# A nanobody against a Streptomyces peptidoglycan-binding protein

The surface covered in this study lay on a peptidoglycan-binding protein from Streptomyces. It took in parts of several helices, a loop bearing small nonpolar side chains, and the C-terminal tail of the sequence shown, with charged and polar groups distributed among them.

Target sequence: MLREGAGGPEVVELQERLRQLAVYPGPEDGRYDTDVRDAVARYQRTYGVAGDPVGVYGAPTRASLESRTQAP

Starting nanobody (VHH): QLQLQESGPGLVKPSETLSLTCTVSGGSVSSENSIWGWIRQPPGKGLEWIGHISDDGNTLYEPSLENRVTISVDTSKNQFSLKLSSVTAADTAVYYCARGRLYSRDDHRGQGTLVTVSS

A model of the two together, with the target as the first chain:
């Protein structure tokens, strides 16, 4: 589970996948900031993800995003 | 190769509507699994997501802009567009159109066009 304040390689991968879908315009810098939180929320609204808090990258959101994007 | 090109007026008066078009070449705006978006960068600030339209016509907009923004597609011209109403100086920015695609690492963004809101 990743949320605002998280960092590291898993956040880099998240940012890359969100950029593939044009919901995250920012850098792939490995920092889960407010821009990443908002992008995760956009993804969740666009694809109807339930089971995670808004803007939180938990198991339901990860499973959905990974099924729609190509691994880095 | 896919290319995106923004076009539209570089100067818009306050309270009027900012209108931009993105022309898609080397691919189709109707391409399956495509997401067509607009982003902007105000002077001295980071990039801001405005909204997108998917290949099935569904739109999602930045909540703070939702009441003023419309994104649409013209398949006959292979274009998608942005209209932002009631502009103020805060809407001065470089505007980019962008394409996302499911199951692809290739995302595309146009070169950007400066729109200045000034009387």
């Amino acid at each position: 589970m990743l949320r605002e304040g998280a960092g590291g390689p898993e956040v880099v991968e998240l940012q890359e996948r969100l950029r593939q879908l044009a919901v995250y315009p920012g850098p792939e810098d490995g920092r889960y900031d407010t821009d990443v939180r908002d992008a995760v929320a956009r993804y969740q609204r666009t694809y109807g993800v339930a089971g995670d808090p808004v803007g939180v990258y938990g198991a339901p959101t990860r499973a959905s995003l990974e099924s729609r994007t190509q691994a880095p | 190769q896919l290319q995106l090109q923004e076009s539209g007026p570089g100067l818009v008066k306050p309270s009027e509507t900012l209108s931009l078009t993105c022309t898609v070449s080397g691919g189709s705006v109707s391409s399956e699994n495509s997401i067509w978006g607009w982003i902007r960068q105000p002077p001295g600030k980071g990039l801001e997501w405005i909204g997108h339209i998917s290949d099935d016509g569904n739109t999602l907009y930045e909540p703070s802009l939702e009441n003023r923004v419309t994104i649409s597609v013209d398949t006959s011209k292979n274009q998608f567009s942005l209209k932002l109403s009631s502009v103020t100086a805060a809407d001065t920015a470089v505007y980019y159109c962008a394409r996302g695609r499911l199951y692809s690492r290739d995302d595309h963004r146009g070169q950007g066009t400066l729109v200045t809101v000034s009387s």

All structures and binding effects described here were predicted by a model, and none was an experimental observation. Residues were numbered sequentially along each chain, not by an antibody scheme. Each candidate carried one edit to the binder and was compared with the running best.

## The CDR2 and CDR3 loops

The first candidate, p.Ser54Phe in CDR2, was predicted to bind worse than the starting design. Neither could be placed reliably on the target, so no contact explained the cost of exchanging a small hydroxyl side chain for an aromatic one.

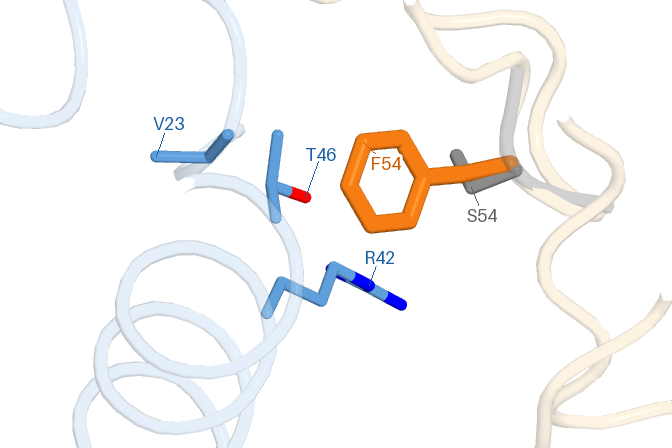
The p.Ser54Phe edit, with the old binder laid onto the new pose, the old side chain gray, the new one orange, and target Val23, Arg42 and Thr46 blue. The close-ups each come from a single predicted structure, whose polar contacts are dashed; the description keeps to bonds found in a majority of the models.

In CDR3, p.Tyr103Glu was disfavored by the calculation. A carboxylate replaced a phenol, and the binding mode remained uncertain.

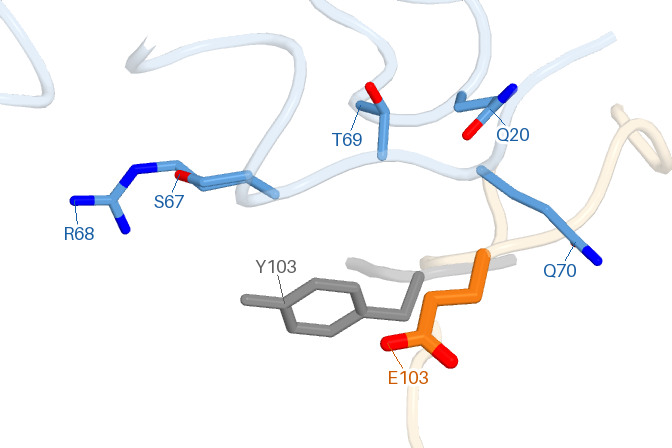
The p.Tyr103Glu edit with target Gln20 and Ser67 to Gln70.

Further along that loop, p.Asp107Gly left predicted binding about the same and was not retained. Removing the acidic side chain did not settle the binder's position.

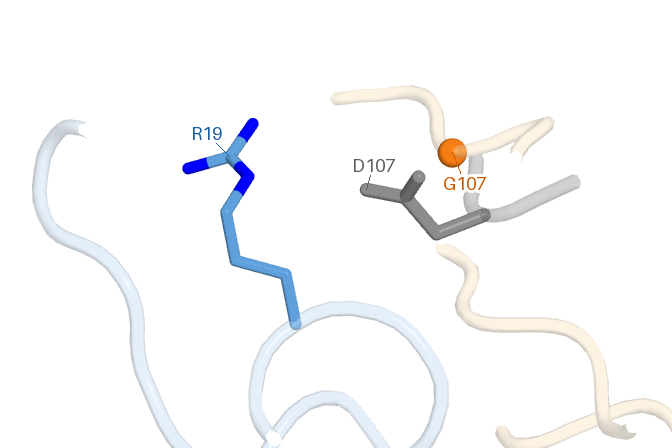
The p.Asp107Gly edit with target Arg19.

The CDR3 edit p.Ser104His was predicted to boost binding and entered the running best. A credible complex emerged, in which the histidine only grazed target Gln20 and Gln70. Such light contact suggested an effect on loop shape more than a direct anchor.

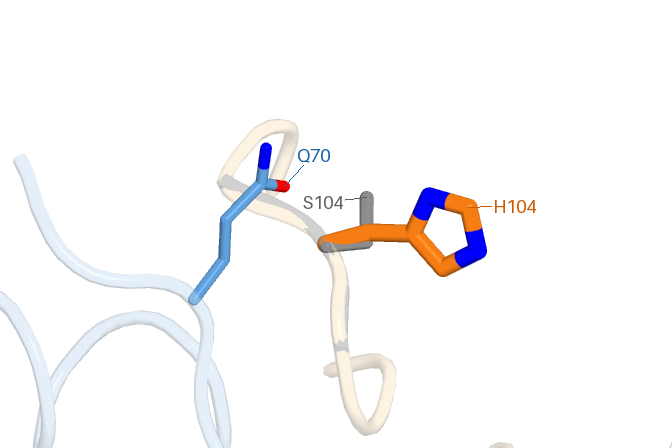
The p.Ser104His edit with target Gln70.

Repeated on this new background, p.Ser54Phe ranked worse again. The serine had no persistent partner on the target, yet phenylalanine left the complex poorly defined, perhaps because the ring was too bulky for this part of CDR2.

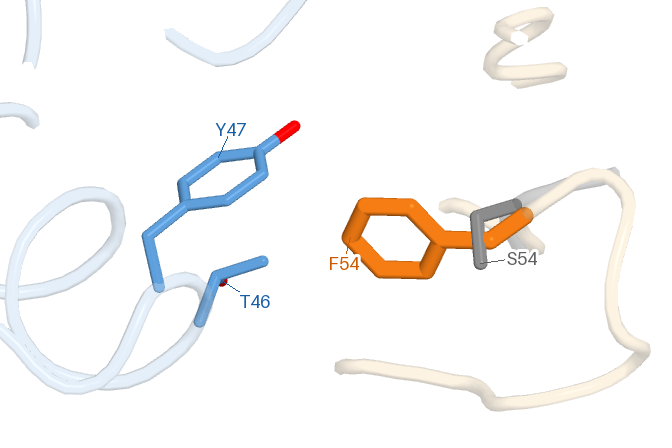
The p.Ser54Phe edit with target Thr46 and Tyr47.

With p.Tyr103Phe, predicted binding was weaker. The tyrosine had rested against target Arg68, and their backbones had shared a hydrogen bond. Phenylalanine lacked only the hydroxyl but gave no dependable placement, hinting that a polar tip mattered here.

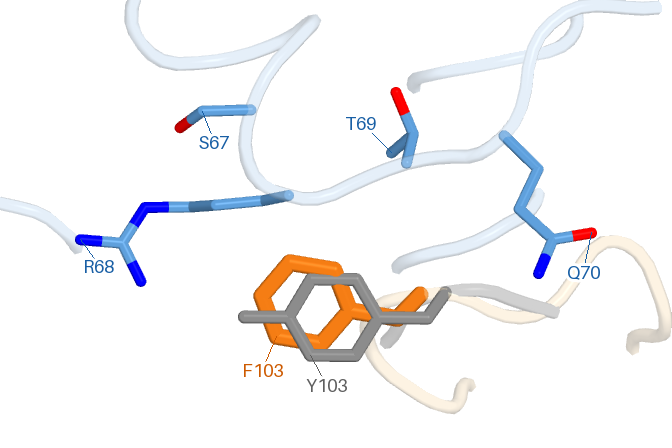
The p.Tyr103Phe edit with target Ser67 to Gln70.

## The base and first half of CDR3

The candidate p.Ala98Val was predicted to bind far better and became the running best, keeping p.Ser104His. Alanine had made no lasting contact, whereas valine just reached target Ala22. Its branched hydrocarbon suited that methyl side chain, but so small a contact hardly explained the gain, and valine may also have braced the base of the loop.

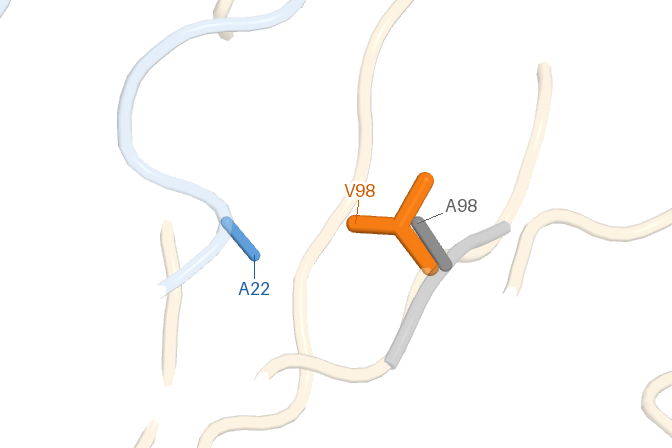
The p.Ala98Val edit with target Ala22.

At the adjacent position, p.Arg99Ala ranked far worse. Both residues merely brushed target Ala22, and the differences lay elsewhere. Binder Ile35 shifted from target Leu21 to Tyr47, while binder Arg105 lost its contact with target Gln20 and its backbone hydrogen bond to target Gln70. The arginine at position 99 therefore seemed to organize the binding loops.

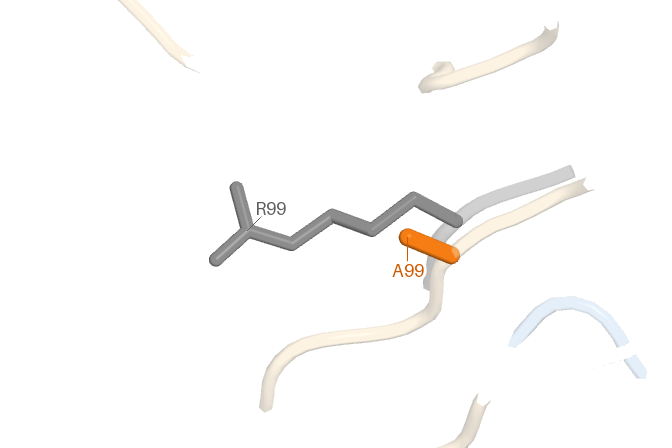
The p.Arg99Ala edit, with no target residue near enough to draw.

The calculation strongly disfavored p.Gly100Asp. Glycine had lain lightly against target Gln20, Leu21 and Ala22, and with aspartate the binder had no reliable position. There was probably little room for a side chain where CDR3 passed the end of this helix.

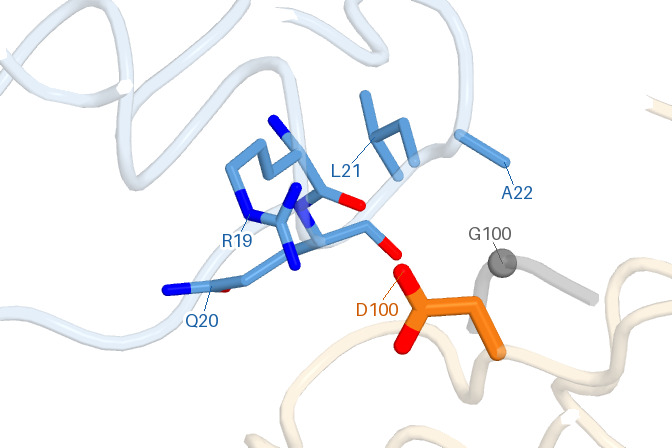
The p.Gly100Asp edit with target Arg19 to Ala22.

Predicted binding was also much weaker with p.Arg101Ile. The arginine's main chain had hydrogen-bonded to that of target Gln20, but the edited complex was ill defined. Isoleucine offered the same backbone groups, so its branching near the main chain may have disturbed their alignment.

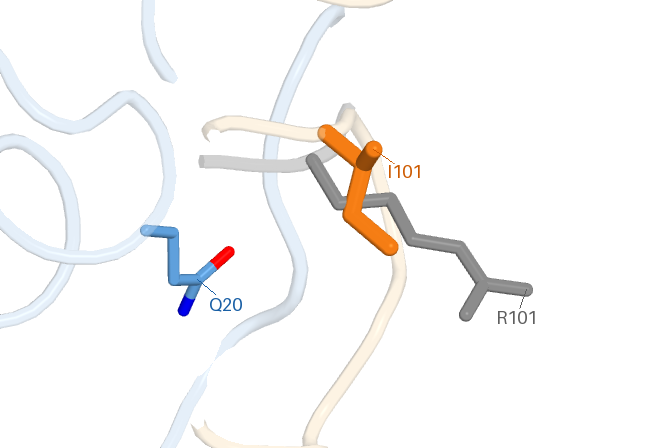
The p.Arg101Ile edit with target Gln20.

The edit p.Gly100Ala was predicted to diminish binding greatly. A single methyl group was enough to unsettle the approach to target Gln20, Leu21 and Ala22, which argued that charge alone had not caused the aspartate result.

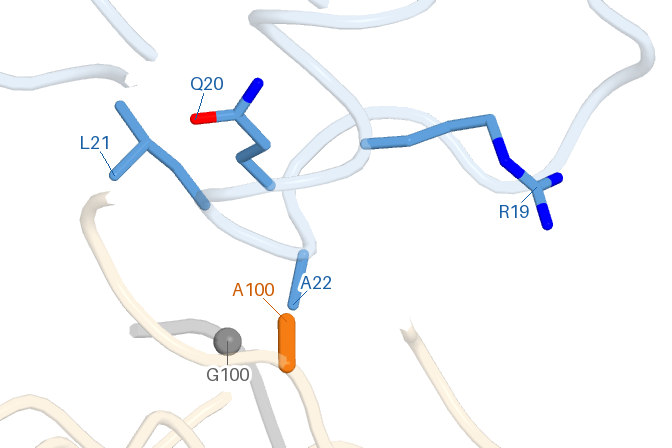
The p.Gly100Ala edit with target Arg19 to Ala22.

## CDR3 along the helix ends and the tail

The candidate p.Tyr103His ranked worse. Histidine preserved both interactions with target Arg68 and added a hydrogen bond to the backbone of target Ser67, while binder Leu102 gained contact with target Tyr47. However, the salt bridge from binder Arg105 to target Glu16 disappeared, which may have outweighed those additions.

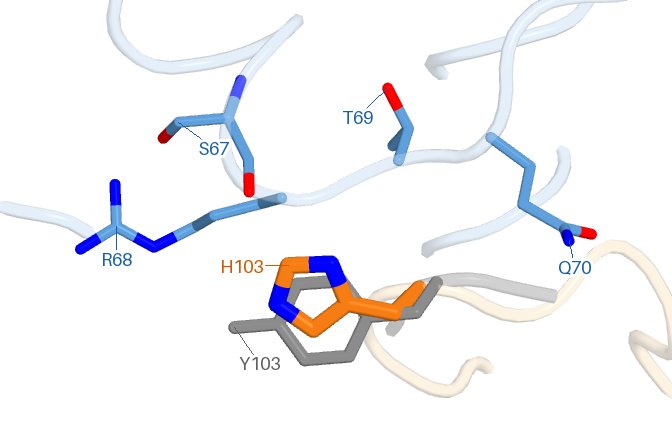
The p.Tyr103His edit with target Ser67 to Gln70.

With p.Gly100Glu, the nanobody was predicted to bind far worse. Glycine's light contacts gave way to an uncertain arrangement, so setting the carboxylate on a longer arm than aspartate's apparently brought no relief.

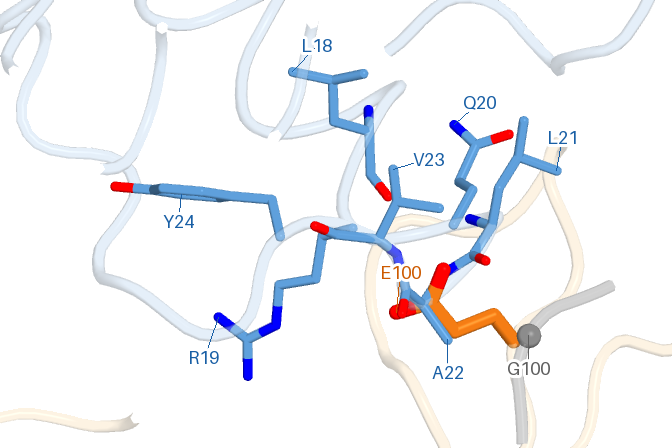
The p.Gly100Glu variant laid onto the earlier pose, with target Leu18 to Tyr24.

The edit p.Gly100Val was heavily disfavored by the calculation, and the fit against target Gln20 to Ala22 was no longer resolved. Acidic and nonpolar replacements had fared alike, suggesting a need for glycine's small size or its unusual backbone freedom.

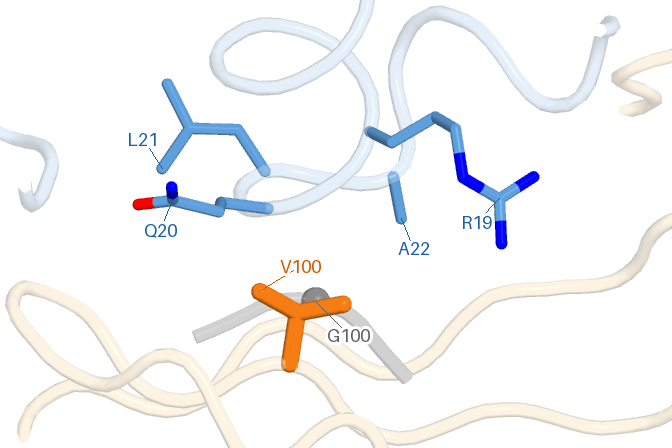
The p.Gly100Val edit with target Arg19 to Ala22.

For p.Tyr103Gln, predicted binding was weaker. Glutamine kept the backbone bond and packing with target Arg68, hydrogen-bonded to the backbone of target Ser67, and met target Thr69. These added contacts did not explain the decline, although a flexible amide may have covered the arginine less well than tyrosine's broad ring.

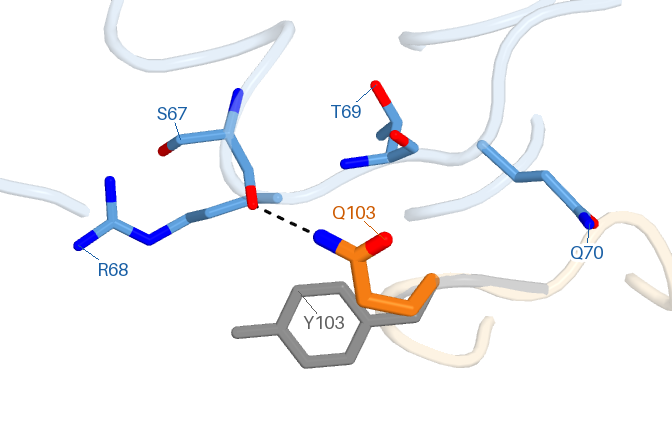
The p.Tyr103Gln edit with target Ser67 to Gln70.

The charge reversal p.Arg105Asp ranked far worse. Arginine had formed a salt bridge with target Glu16, lain against target Gln20, Gln70 and Pro72, and made a backbone hydrogen bond to that same Gln70. Aspartate gave no trustworthy complex, plausibly because it lacked both the reach and the positive charge.

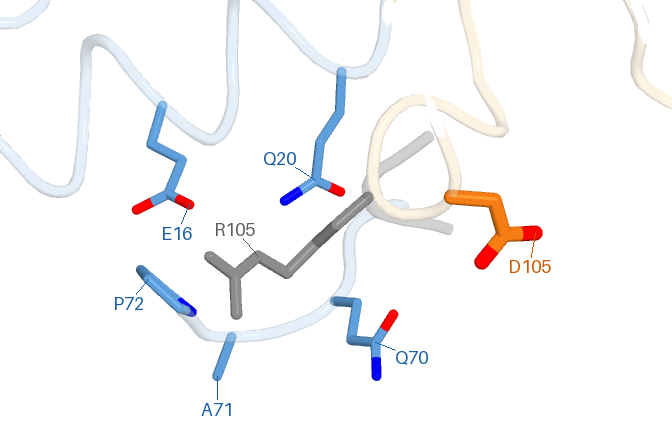
The p.Arg105Asp variant laid onto the earlier pose, with target Glu16, Gln20 and Gln70 to Pro72.

The edit p.Tyr103Thr was predicted to diminish binding sharply. The pairing with target Arg68 gave way to an undetermined binding mode. Short and branched, threonine probably could not lie along the arginine as tyrosine, histidine and glutamine had.

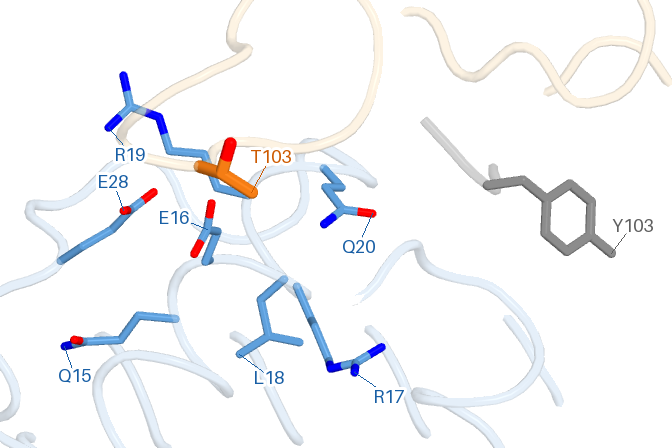
The p.Tyr103Thr variant laid onto the earlier pose, with target Gln15 to Gln20 and Glu28.

The candidate p.Arg105Met was predicted to bind much worse. Where arginine had linked target Glu16 to the tail, methionine left the binder without a settled position. A long, flexible chain appeared insufficient without the charged, hydrogen-bonding guanidinium group.

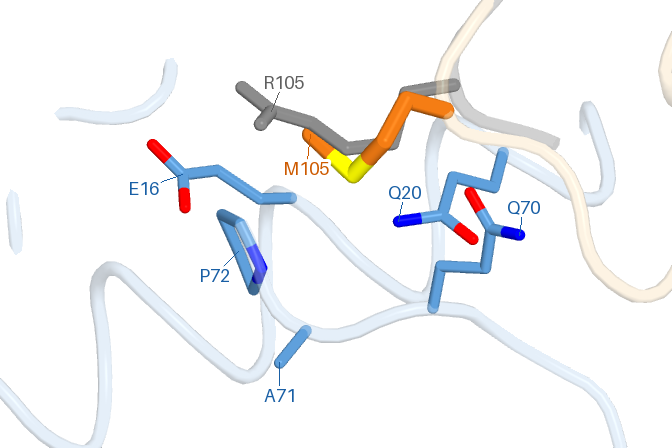
The p.Arg105Met edit with target Glu16, Gln20 and Gln70 to Pro72.

## The CDR1 side of the interface

In CDR1, p.Ser34Asp was strongly favored by the calculation and joined the running best. Neither serine nor aspartate touched the target consistently. Elsewhere, binder Asp55 in CDR2 gained a hydrogen bond to target Tyr47, and binder Leu102 lost contact with target Leu21. The benefit was probably indirect, arising from an adjustment of the neighboring loops.

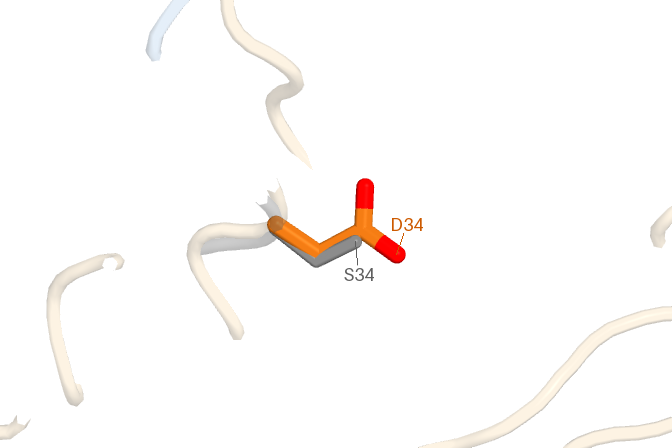
The p.Ser34Asp edit, with no target residue near enough to draw.

## The interface as a whole

The best design combined p.Ser34Asp + p.Ala98Val + p.Ser104His. It ranked far better than the start, and its interface was predicted with confidence.

Final sequence: QLQLQESGPGLVKPSETLSLTCTVSGGSVSSENDIWGWIRQPPGKGLEWIGHISDDGNTLYEPSLENRVTISVDTSKNQFSLKLSSVTAADTAVYYCVRGRLYHRDDHRGQGTLVTVSS

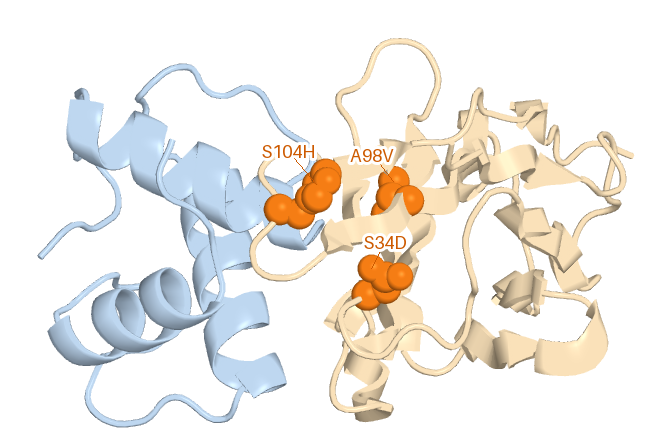
The whole final complex, with the target pale blue, the binder pale orange, and side chains that differ from the start as orange spheres.

The framework and the first two CDRs supplied a largely nonpolar face. Binder Ile35 met target Leu21, and binder Ile39 and Leu47 covered target Pro25. Binder Trp49 lay against target Val23 and Arg42 while hydrogen-bonding to the backbone of target Ala22, and binder Leu60 rested on target Arg42 and Arg45. Among the polar contacts, binder His52 and Asp55 hydrogen-bonded to target Thr46 and Tyr47, respectively, and binder Glu62 formed a salt bridge with target Arg42. None of these binder positions was varied.

CDR3 was fastened by main-chain hydrogen bonds from binder Arg101 and Tyr103 to target Gln20 and Arg68, respectively, with binder Leu102 also against the latter. Binder Arg105 lay along the target's tail and bonded to its backbone at Ala71 and Pro72, although the earlier bridge to target Glu16 was not among the final contacts. Binder Asp107 paired with target Arg19, which also had the like charge of binder Arg109 nearby.

Overall, the predictions favored a binder with this supporting face and with aspartate at 34, valine at 98 and histidine at 104, all seemingly acting more through loop shape than direct contact. They also favored keeping glycine at 100, the large, polar-tipped ring of tyrosine at 103, and arginine at 99, 101 and 105. They disfavored a bulky ring at 54, truncation at 99, every side chain tried at 100, branching near the backbone at 101, every replacement tried at 103, and loss of the positive charge at 105.